User: The target is a putative DNA repair protein from Finegoldia.

Target sequence: MKLKELELVVRDTVIKYDGREKVIDNFLIESTKKQHNKPEAFEKLLFNYFSLFKDEKERLISILLDTKNKIIGIDLVSIGTLNSSLVHPRELFRKAILAGANSIIIAHNHPSNSTEPSSADIAMAKRLEKCGDILGIPLLDSLIIAFDSTPEKKGRLLSMRQNQDF

Starting binder: SRRRRRALREVARLYRTVRRKYKRGELTPEEIRRYKREAIAIFRRSGDPRLLEYAEEDADEVDDDDEEALIEFFIYVILALLLAEEDDD

Co-folded model of the target and the binder:
């Protein structure tokens, strides 16, 4: 089944994914039918989501997955310059565990046209990996989204796992 | 510290049991009380009075019929132990 197009709703970040409306105001609990077994499976979702914003800010989201790698929730973790002190592992994992997630993926954008991970990006991924391993919710990957400088603003995605950053 | 790393392993093992029962809806008020006491005993053996004080305060806020609060309690105490180890490095 093809994914439905993401739908923009004002500042509350409502996403329509897999034919259903989702609200990303810190918490969304619904399952999709699509299995997301590799980083490229997230491209349509992430390019559509991160293209909604014109404010040149970094946004970090957490994607909650079930045992079959289907998306069951999406959480907006932070807005603004990304660093590990702005991410609250307790709240992130509380939402994941209470939603019944098996694993998570995090994703964030670079307003520049570069997907190159910063030292802060690497430190955050490593910290969340440690927390996830002990809590039984492994961090499967950290994905970085950027758009090129062409008029089409083509999306690019880097998997930090595939790039061996963590 | 070796005592904190041991405490972290013990609390994590207890938490896996609690989480399994929570997902199945099998937690009873008696078990909620017991798991809180077991977690506190682990913290007492860790030898860190400040972490023990925080854990006891958090446990006092978990009602016997509130299984979600028990899960939140375990998340907070596990991450407190884990982050305390990071500060020691």
């Amino acid at each position: 089944m093809k994914l439905k197009e993401l739908e923009l709703v004002v500042r509350d970040t409502v996403i329509k994914y897999d034919g259903r409306e989702k609200v990303i105001d810190n918490f969304l609990i619904e399952s999709t039918k699509k299995q997301h077994n590799k980083p490229e499976a997230f491209e349509k979702l992430l390019f559509n989501y991160f293209s909604l914003f014109k404010d040149e800010k970094e946004r970090l989201i957490s994607i909650l997955l079930d045992t079959k790698n289907k998306i069951i929730g999406i959480d907006l973790v932070s807005i603004g310059t990304l660093n590990s002190s702005l991410v609250h592992p307790r709240e992130l994992f509380r939402k994941a565990i209470l939603a019944g997630a098996n694993s998570i993926i995090i994703a964030h954008n670079h307003p520049s046209n570069s997907t190159e991970p910063s030292s802060a990006d690497i430190a955050m991924a490593k910290r969340l990996e440690k927390c996830g391993d002990i809590l039984g919710i492994p961090l499967l990957d950290s994905l970085i989204i950027a758009f090129d400088s062409t008029p089409e603003k083509k999306g690019r995605l880097l998997s930090m796992r595939q790039n061996q950053d963590f | 510290s070796r005592r904190r790393r041991r405490a972290l392993r013990e609390v994590a093992r207890l938490y896996r049991t609690v989480r399994r029962k929570y997902k199945r809806g099998e937690l009873t008020p008696e078990e909620i009380r017991r798991y809180k006491r077991e977690a506190i005993a682990i913290f007492r053996r860790s030898g860190d009075p400040r972490l023990l004080e925080y854990a006891e305060e958090d446990a006092d806020e978990v009602d016997d019929d509130d299984e979600e609060a028990l899960i939140e309690f375990f998340i907070y105490v596990i991450l407190a132990l884990l982050l305390a180890e990071e500060d020691d490095d």

Expert: All structures and changes in binding described here are computed, not measured.

User: What would you expect from R19->N in the binder's first helix?

Expert: Expect roughly unchanged binding. R19 hydrogen-bonds to the target backbone at A101 and G136, whereas the shorter asparagine only grazes target I97. The contacts don't explain why losing those bonds costs so little. The starting design remains the parent.

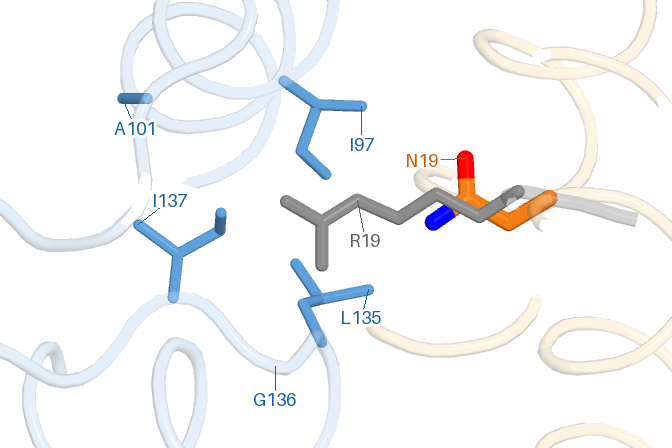
R19->N is shown with the old side chain gray, the new one orange, and target residues including I97, A101 and G136 blue. Throughout, dashed lines are the polar contacts of just the one model drawn; some don't hold up in repeat predictions, and the text doesn't count them.

User: What happens to binding with Y15->D/Y76->L/L79->F?

Expert: It is predicted to go down. In the parent, Y15 rests on target L135, Y76 on target R90, and L79 among target P89, R90, C131 and L135. This design has no reliable bound position, and no single substitution can be blamed.

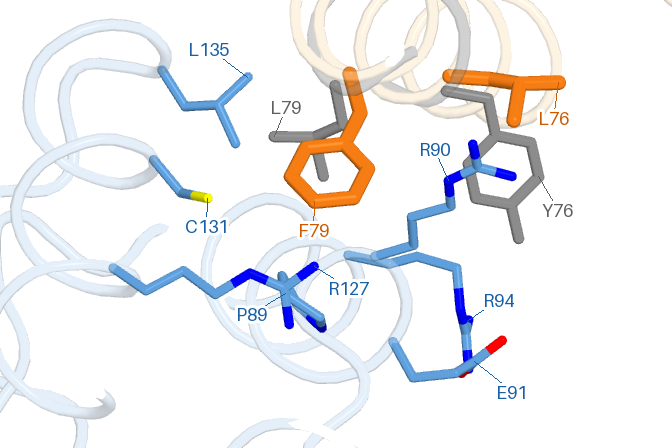
L79->F and Y76->L are overlaid on the parent's pose near target P89, R90, C131 and L135.

User: Is I75->V/Y76->L/E86->D, all in helix 4, good or bad news?

Expert: Bad news for predicted binding. The substitutions shorten side chains that meet target R94, I97, L135 and R90, along with the acid paired with target R127. The new binding geometry is uncertain, and the parent stays.

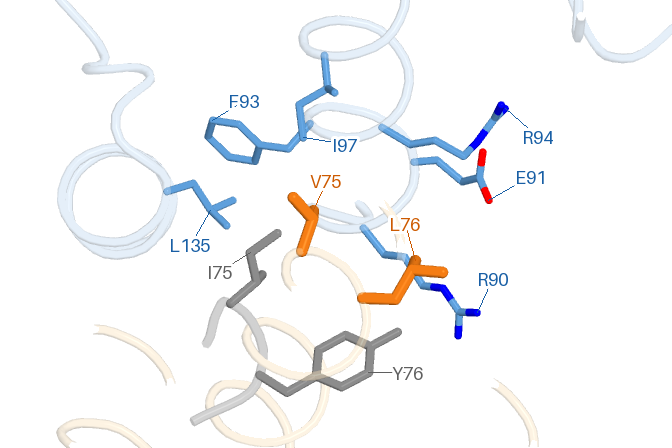
I75->V and Y76->L appear with target R90, R94, I97 and L135.

User: Sort L82->H into a bin: stronger, weaker or no change.

Expert: Weaker, by prediction. L82 in helix 4 sits against target K130, C131 and I134. The histidine design cannot be placed confidently, and a polar ring probably suits this largely greasy patch less well. Leucine stays.

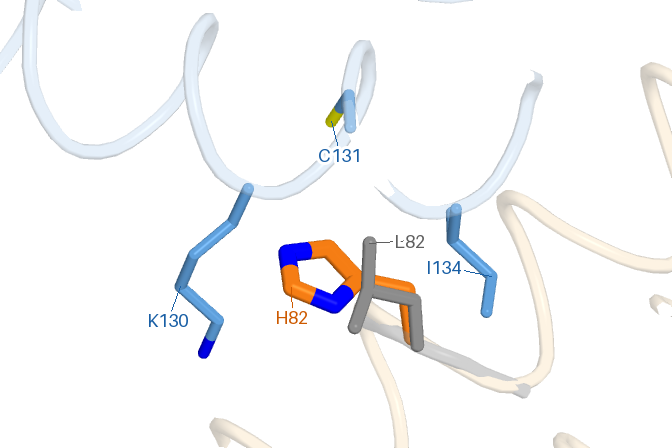
L82->H is overlaid on the parent's pose beside target K130, C131 and I134.

User: What would you expect from D58->E/Y76->G/L83->W?

Expert: Expect stronger binding. In helix 3, D58 has no lasting target contact, but the longer E58 forms a salt bridge with target R90, and binder Y54 gains a hydrogen bond to that arginine. G76 gives up most of the tyrosine's contact with R90, perhaps making room for these partners. W83 meets target R127, as leucine does. The credit can't be divided, and all three enter the new parent.

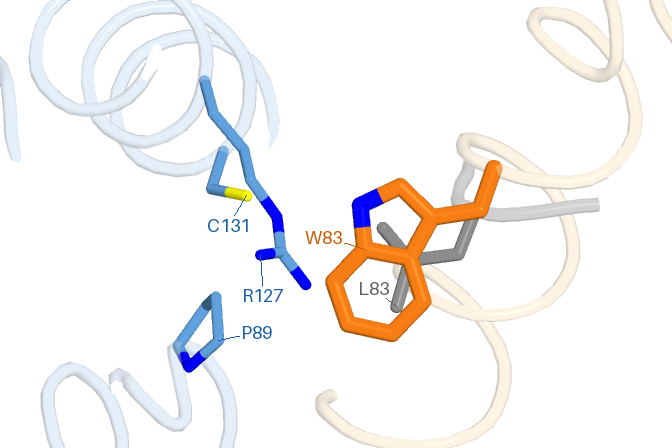
L83->W is shown near target P89, R127 and C131.

User: What happens to binding with I75->V/I78->V?

Expert: It is predicted to go up. In helix 4, V75 keeps target R90 and L135 but lets go of R94 and I97, while V78 keeps target I134 and L135. Binder Y15 gains a hydrogen bond to the L135 backbone, so the smaller side chains may let the helices settle better. Both are carried forward.

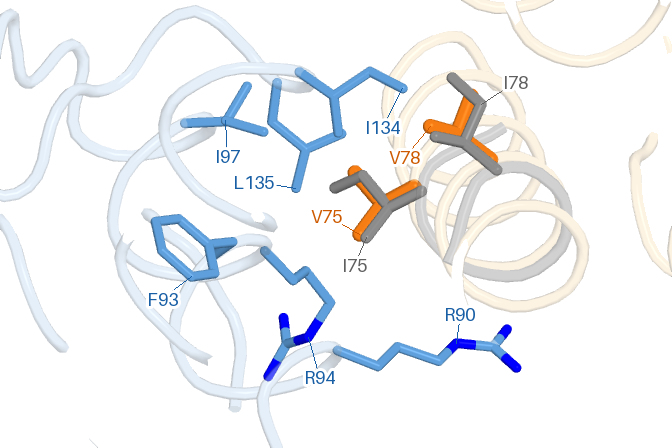
I75->V and I78->V appear with target R90, R94, I97, I134 and L135.

User: Is L8->Y/L79->F good or bad news?

Expert: Bad news, with a large predicted loss. L8 in helix 1 lies against target I134, and L79 nestles among target P89, R90, C131 and L135. No dependable complex emerges. Aromatic rings may be too bulky at either site, and neither is kept.

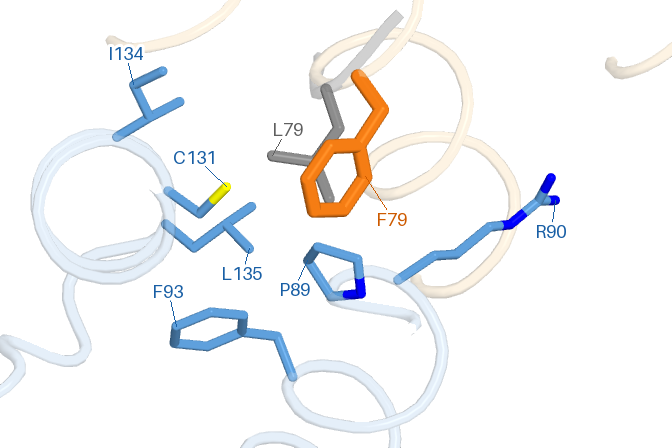
L79->F is shown among target P89, R90, C131 and L135.

User: Which bin takes E86->K: stronger, weaker or no change?

Expert: Much weaker, the prediction says. In the current parent, E86 forms a salt bridge with target K130. Lysine would put two positive charges together, a plausible reason why this design has no convincing bound position. Glutamate stays.

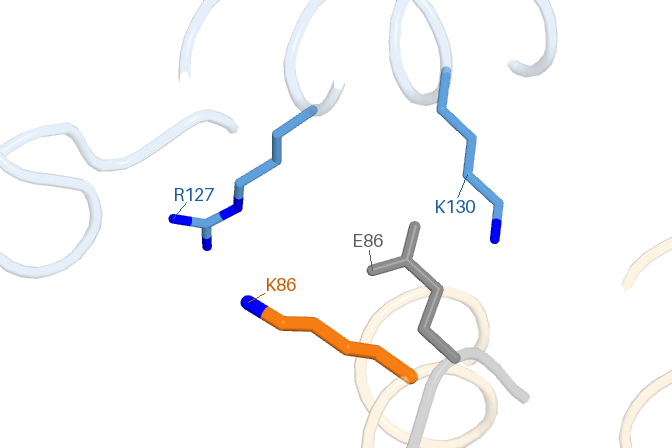
E86->K appears beside target R127 and K130.

User: What would you expect from A12->P/R16->A/E68->L?

Expert: Expect far weaker binding. P12 still meets target I134, position 16 has no lasting contact either way, and L68 keeps target L98 while adding M1. But the binder shifts. Although its E86 gains a salt bridge to target R127, its L8 and Y22 lose their packing and its Y15 loses the backbone hydrogen bond. Proline may distort helix 1, though its effect isn't isolated. The parent stands.

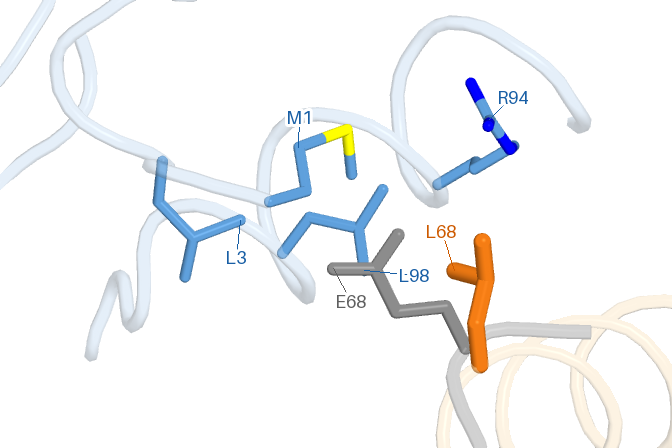
E68->L is shown with target M1, R94 and L98.

User: What happens to binding with F74->M?

Expert: It is predicted to rise. Neither side chain at this helix 4 position makes a lasting target contact, but binder L82 picks up packing against target I134. The effect is probably indirect, perhaps through flexible methionine adjusting how the helix sits. M74 joins the parent.

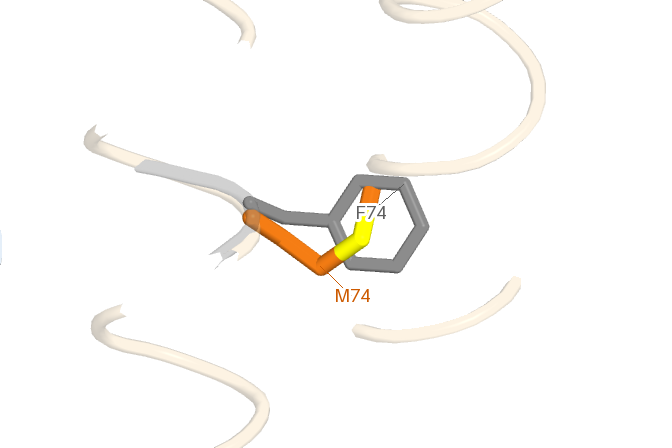
F74->M is shown, with no target residue near enough to draw.

User: Is Y15->E/E68->V/E72->L good or bad news?

Expert: Bad news: predicted binding falls sharply. The parent's Y15 covers target I97 and L135 and bonds to the L135 backbone. Its E68 rests on target L98, and its E72 pairs with target R90 and lies against R94. The design can't be reliably positioned and is dropped. Removing both an aromatic contact and a salt bridge may be too costly.

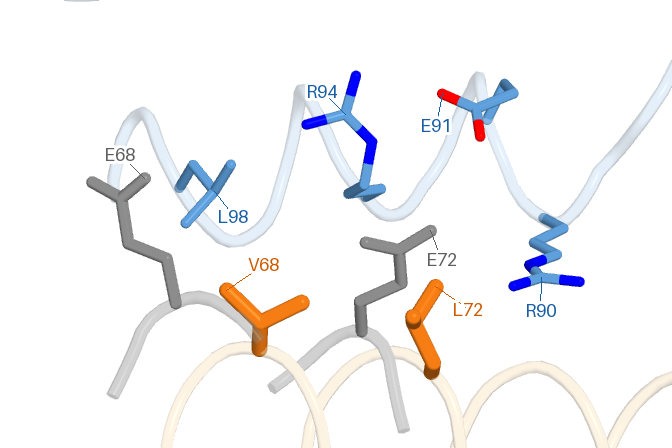
E72->L and E68->V appear with target R90, E91, R94 and L98.

User: Sort L8->V: stronger, weaker or no change.

Expert: Much weaker, as computed. Valine hardly reaches target I134, which leucine sits against. Further along helix 1, R19 loses its hydrogen bond to target A101 and its contact with I137, and Y22 leaves target L98. Leucine's reach seems to help seat the whole helix, and it stays.

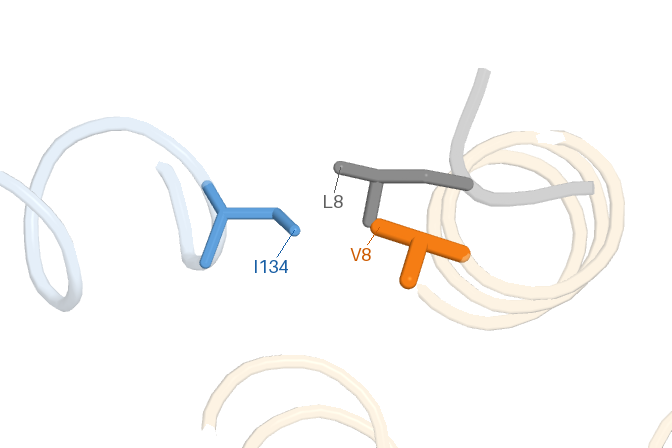
L8->V is shown beside target I134.

User: What would you expect from Y22->H/E86->P?

Expert: Expect far weaker binding. Histidine replaces the ring lying on target L98, while proline removes the acid paired with target K130 and may disturb helix 4. Without a trustworthy complex or separate substitutions, the cause remains open. Neither is kept.

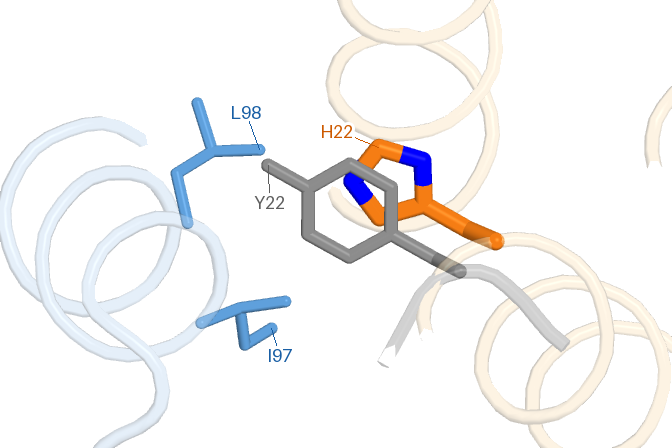
Y22->H appears near target I97 and L98.

User: What happens to binding with E72->D?

Expert: It is predicted to go up. In helix 4, both acids form a salt bridge with target R90 and lie against R94, but glutamate also comes close to the negative target E91. The shorter aspartate avoids that approach, probably easing repulsion. This design becomes the parent.

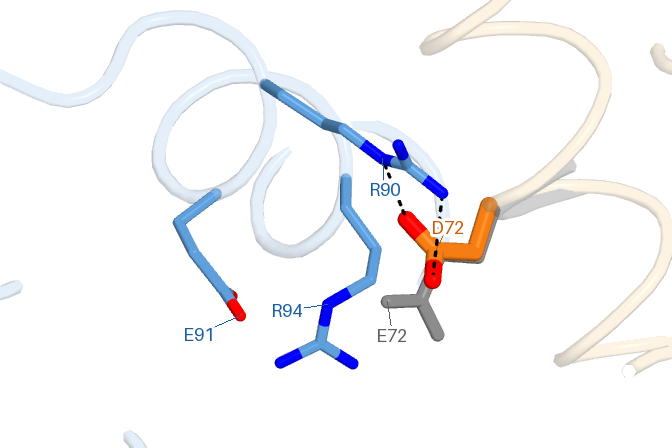
E72->D is shown with target R90, E91 and R94.

User: Is Y22->F good or bad news?

Expert: Neither, as predicted binding is about the same. Both rings rest on target L98, suggesting that the hydroxyl adds little. The parent keeps tyrosine.

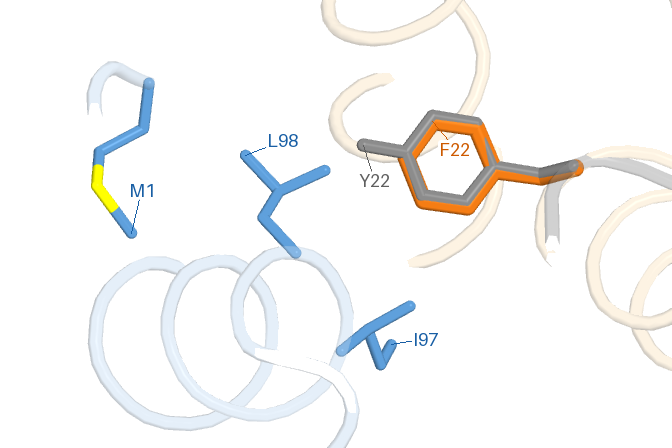
Y22->F appears beside target M1, I97 and L98.

User: Which bin takes Y22->F/Y54->F: stronger, weaker or no change?

Expert: No real change is predicted. F22 again meets target L98, while F54 loses the hydrogen bond to target R90 and only brushes it. That bond looks dispensable, perhaps because binder E58 and D72 already engage the arginine. The parent is unchanged.

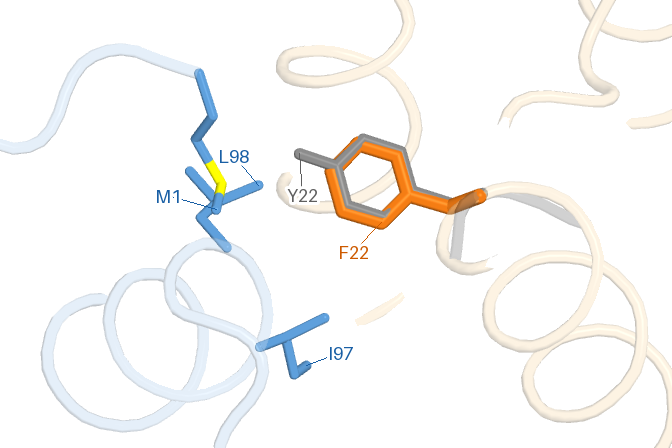
Y22->F from this pair is shown near target M1, I97 and L98.

User: What would you expect from G76->N?

Expert: Expect much weaker binding. G76 only skims target R90, and the asparagine design has no reliable placement. Size alone can't explain this, since the starting binder accommodates tyrosine here. A side chain may now intrude on the polar contacts since formed around R90. Glycine stays.

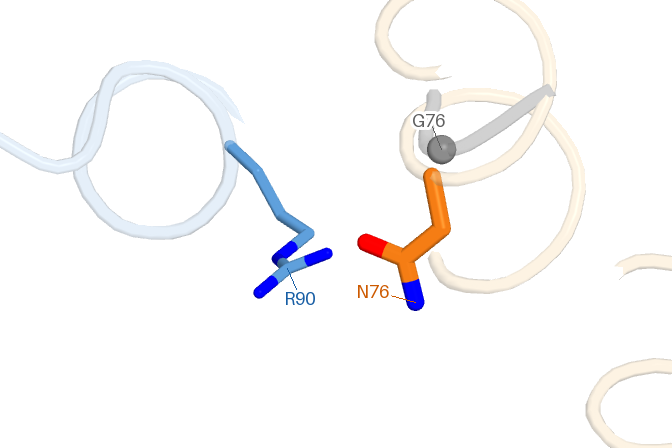
G76->N appears next to target R90.

User: What happens to binding with E68->W?

Expert: It is predicted to go down. In helix 4, tryptophan keeps target L98 and adds R94, but binder Y22 and I71 lose L98, and binder D72 loses R94. The large ring appears to displace its neighbours, and it isn't kept.

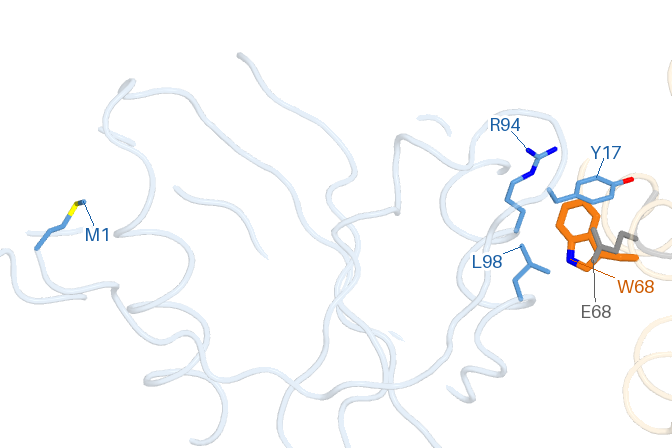
E68->W is shown with target M1, Y17, R94 and L98.

User: Which design is best overall?

Expert: The one carrying D58->E/E72->D/F74->M/I75->V/Y76->G/I78->V/L83->W. It is predicted to bind far better than the start, with a confidently modelled interface.

Final binder: SRRRRRALREVARLYRTVRRKYKRGELTPEEIRRYKREAIAIFRRSGDPRLLEYAEEEADEVDDDDEEALIDFMVGVVLALLWAEEDDD

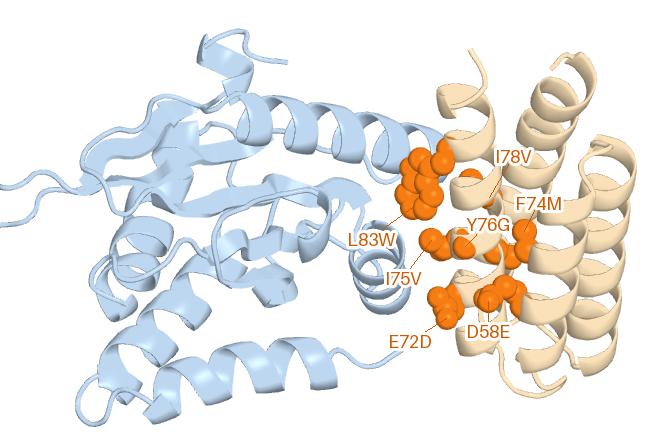
The final complex shows the target in pale blue, the binder in pale orange, and side chains that differ from the start as orange spheres.

User: What does this target want from a binder?

Expert: The predictions favor nonpolar cover for target I134 and L135, supplied by L8, A12 and Y15 in binder helix 1 and V75, V78, L79 and L82 in helix 4. Binder I71 and a tyrosine or phenylalanine at 22 cover target L98, while binder W83 ends up against target P89. Methionine at binder position 74 seems to help indirectly.

They also favor acids facing the target's positive charges: binder E58 and D72 at target R90, with glycine nearby at binder position 76, and binder E86 at target K130. The hydrogen bonds from binder R19 and Y54 appear less important.

On the binder, they argue against shortening L8, histidine at 82, asparagine at 76, tryptophan at 68 and a positive charge at 86. Helix prolines, acids at 15 and phenylalanine at 79 also look unfavorable, though they appear only alongside other substitutions.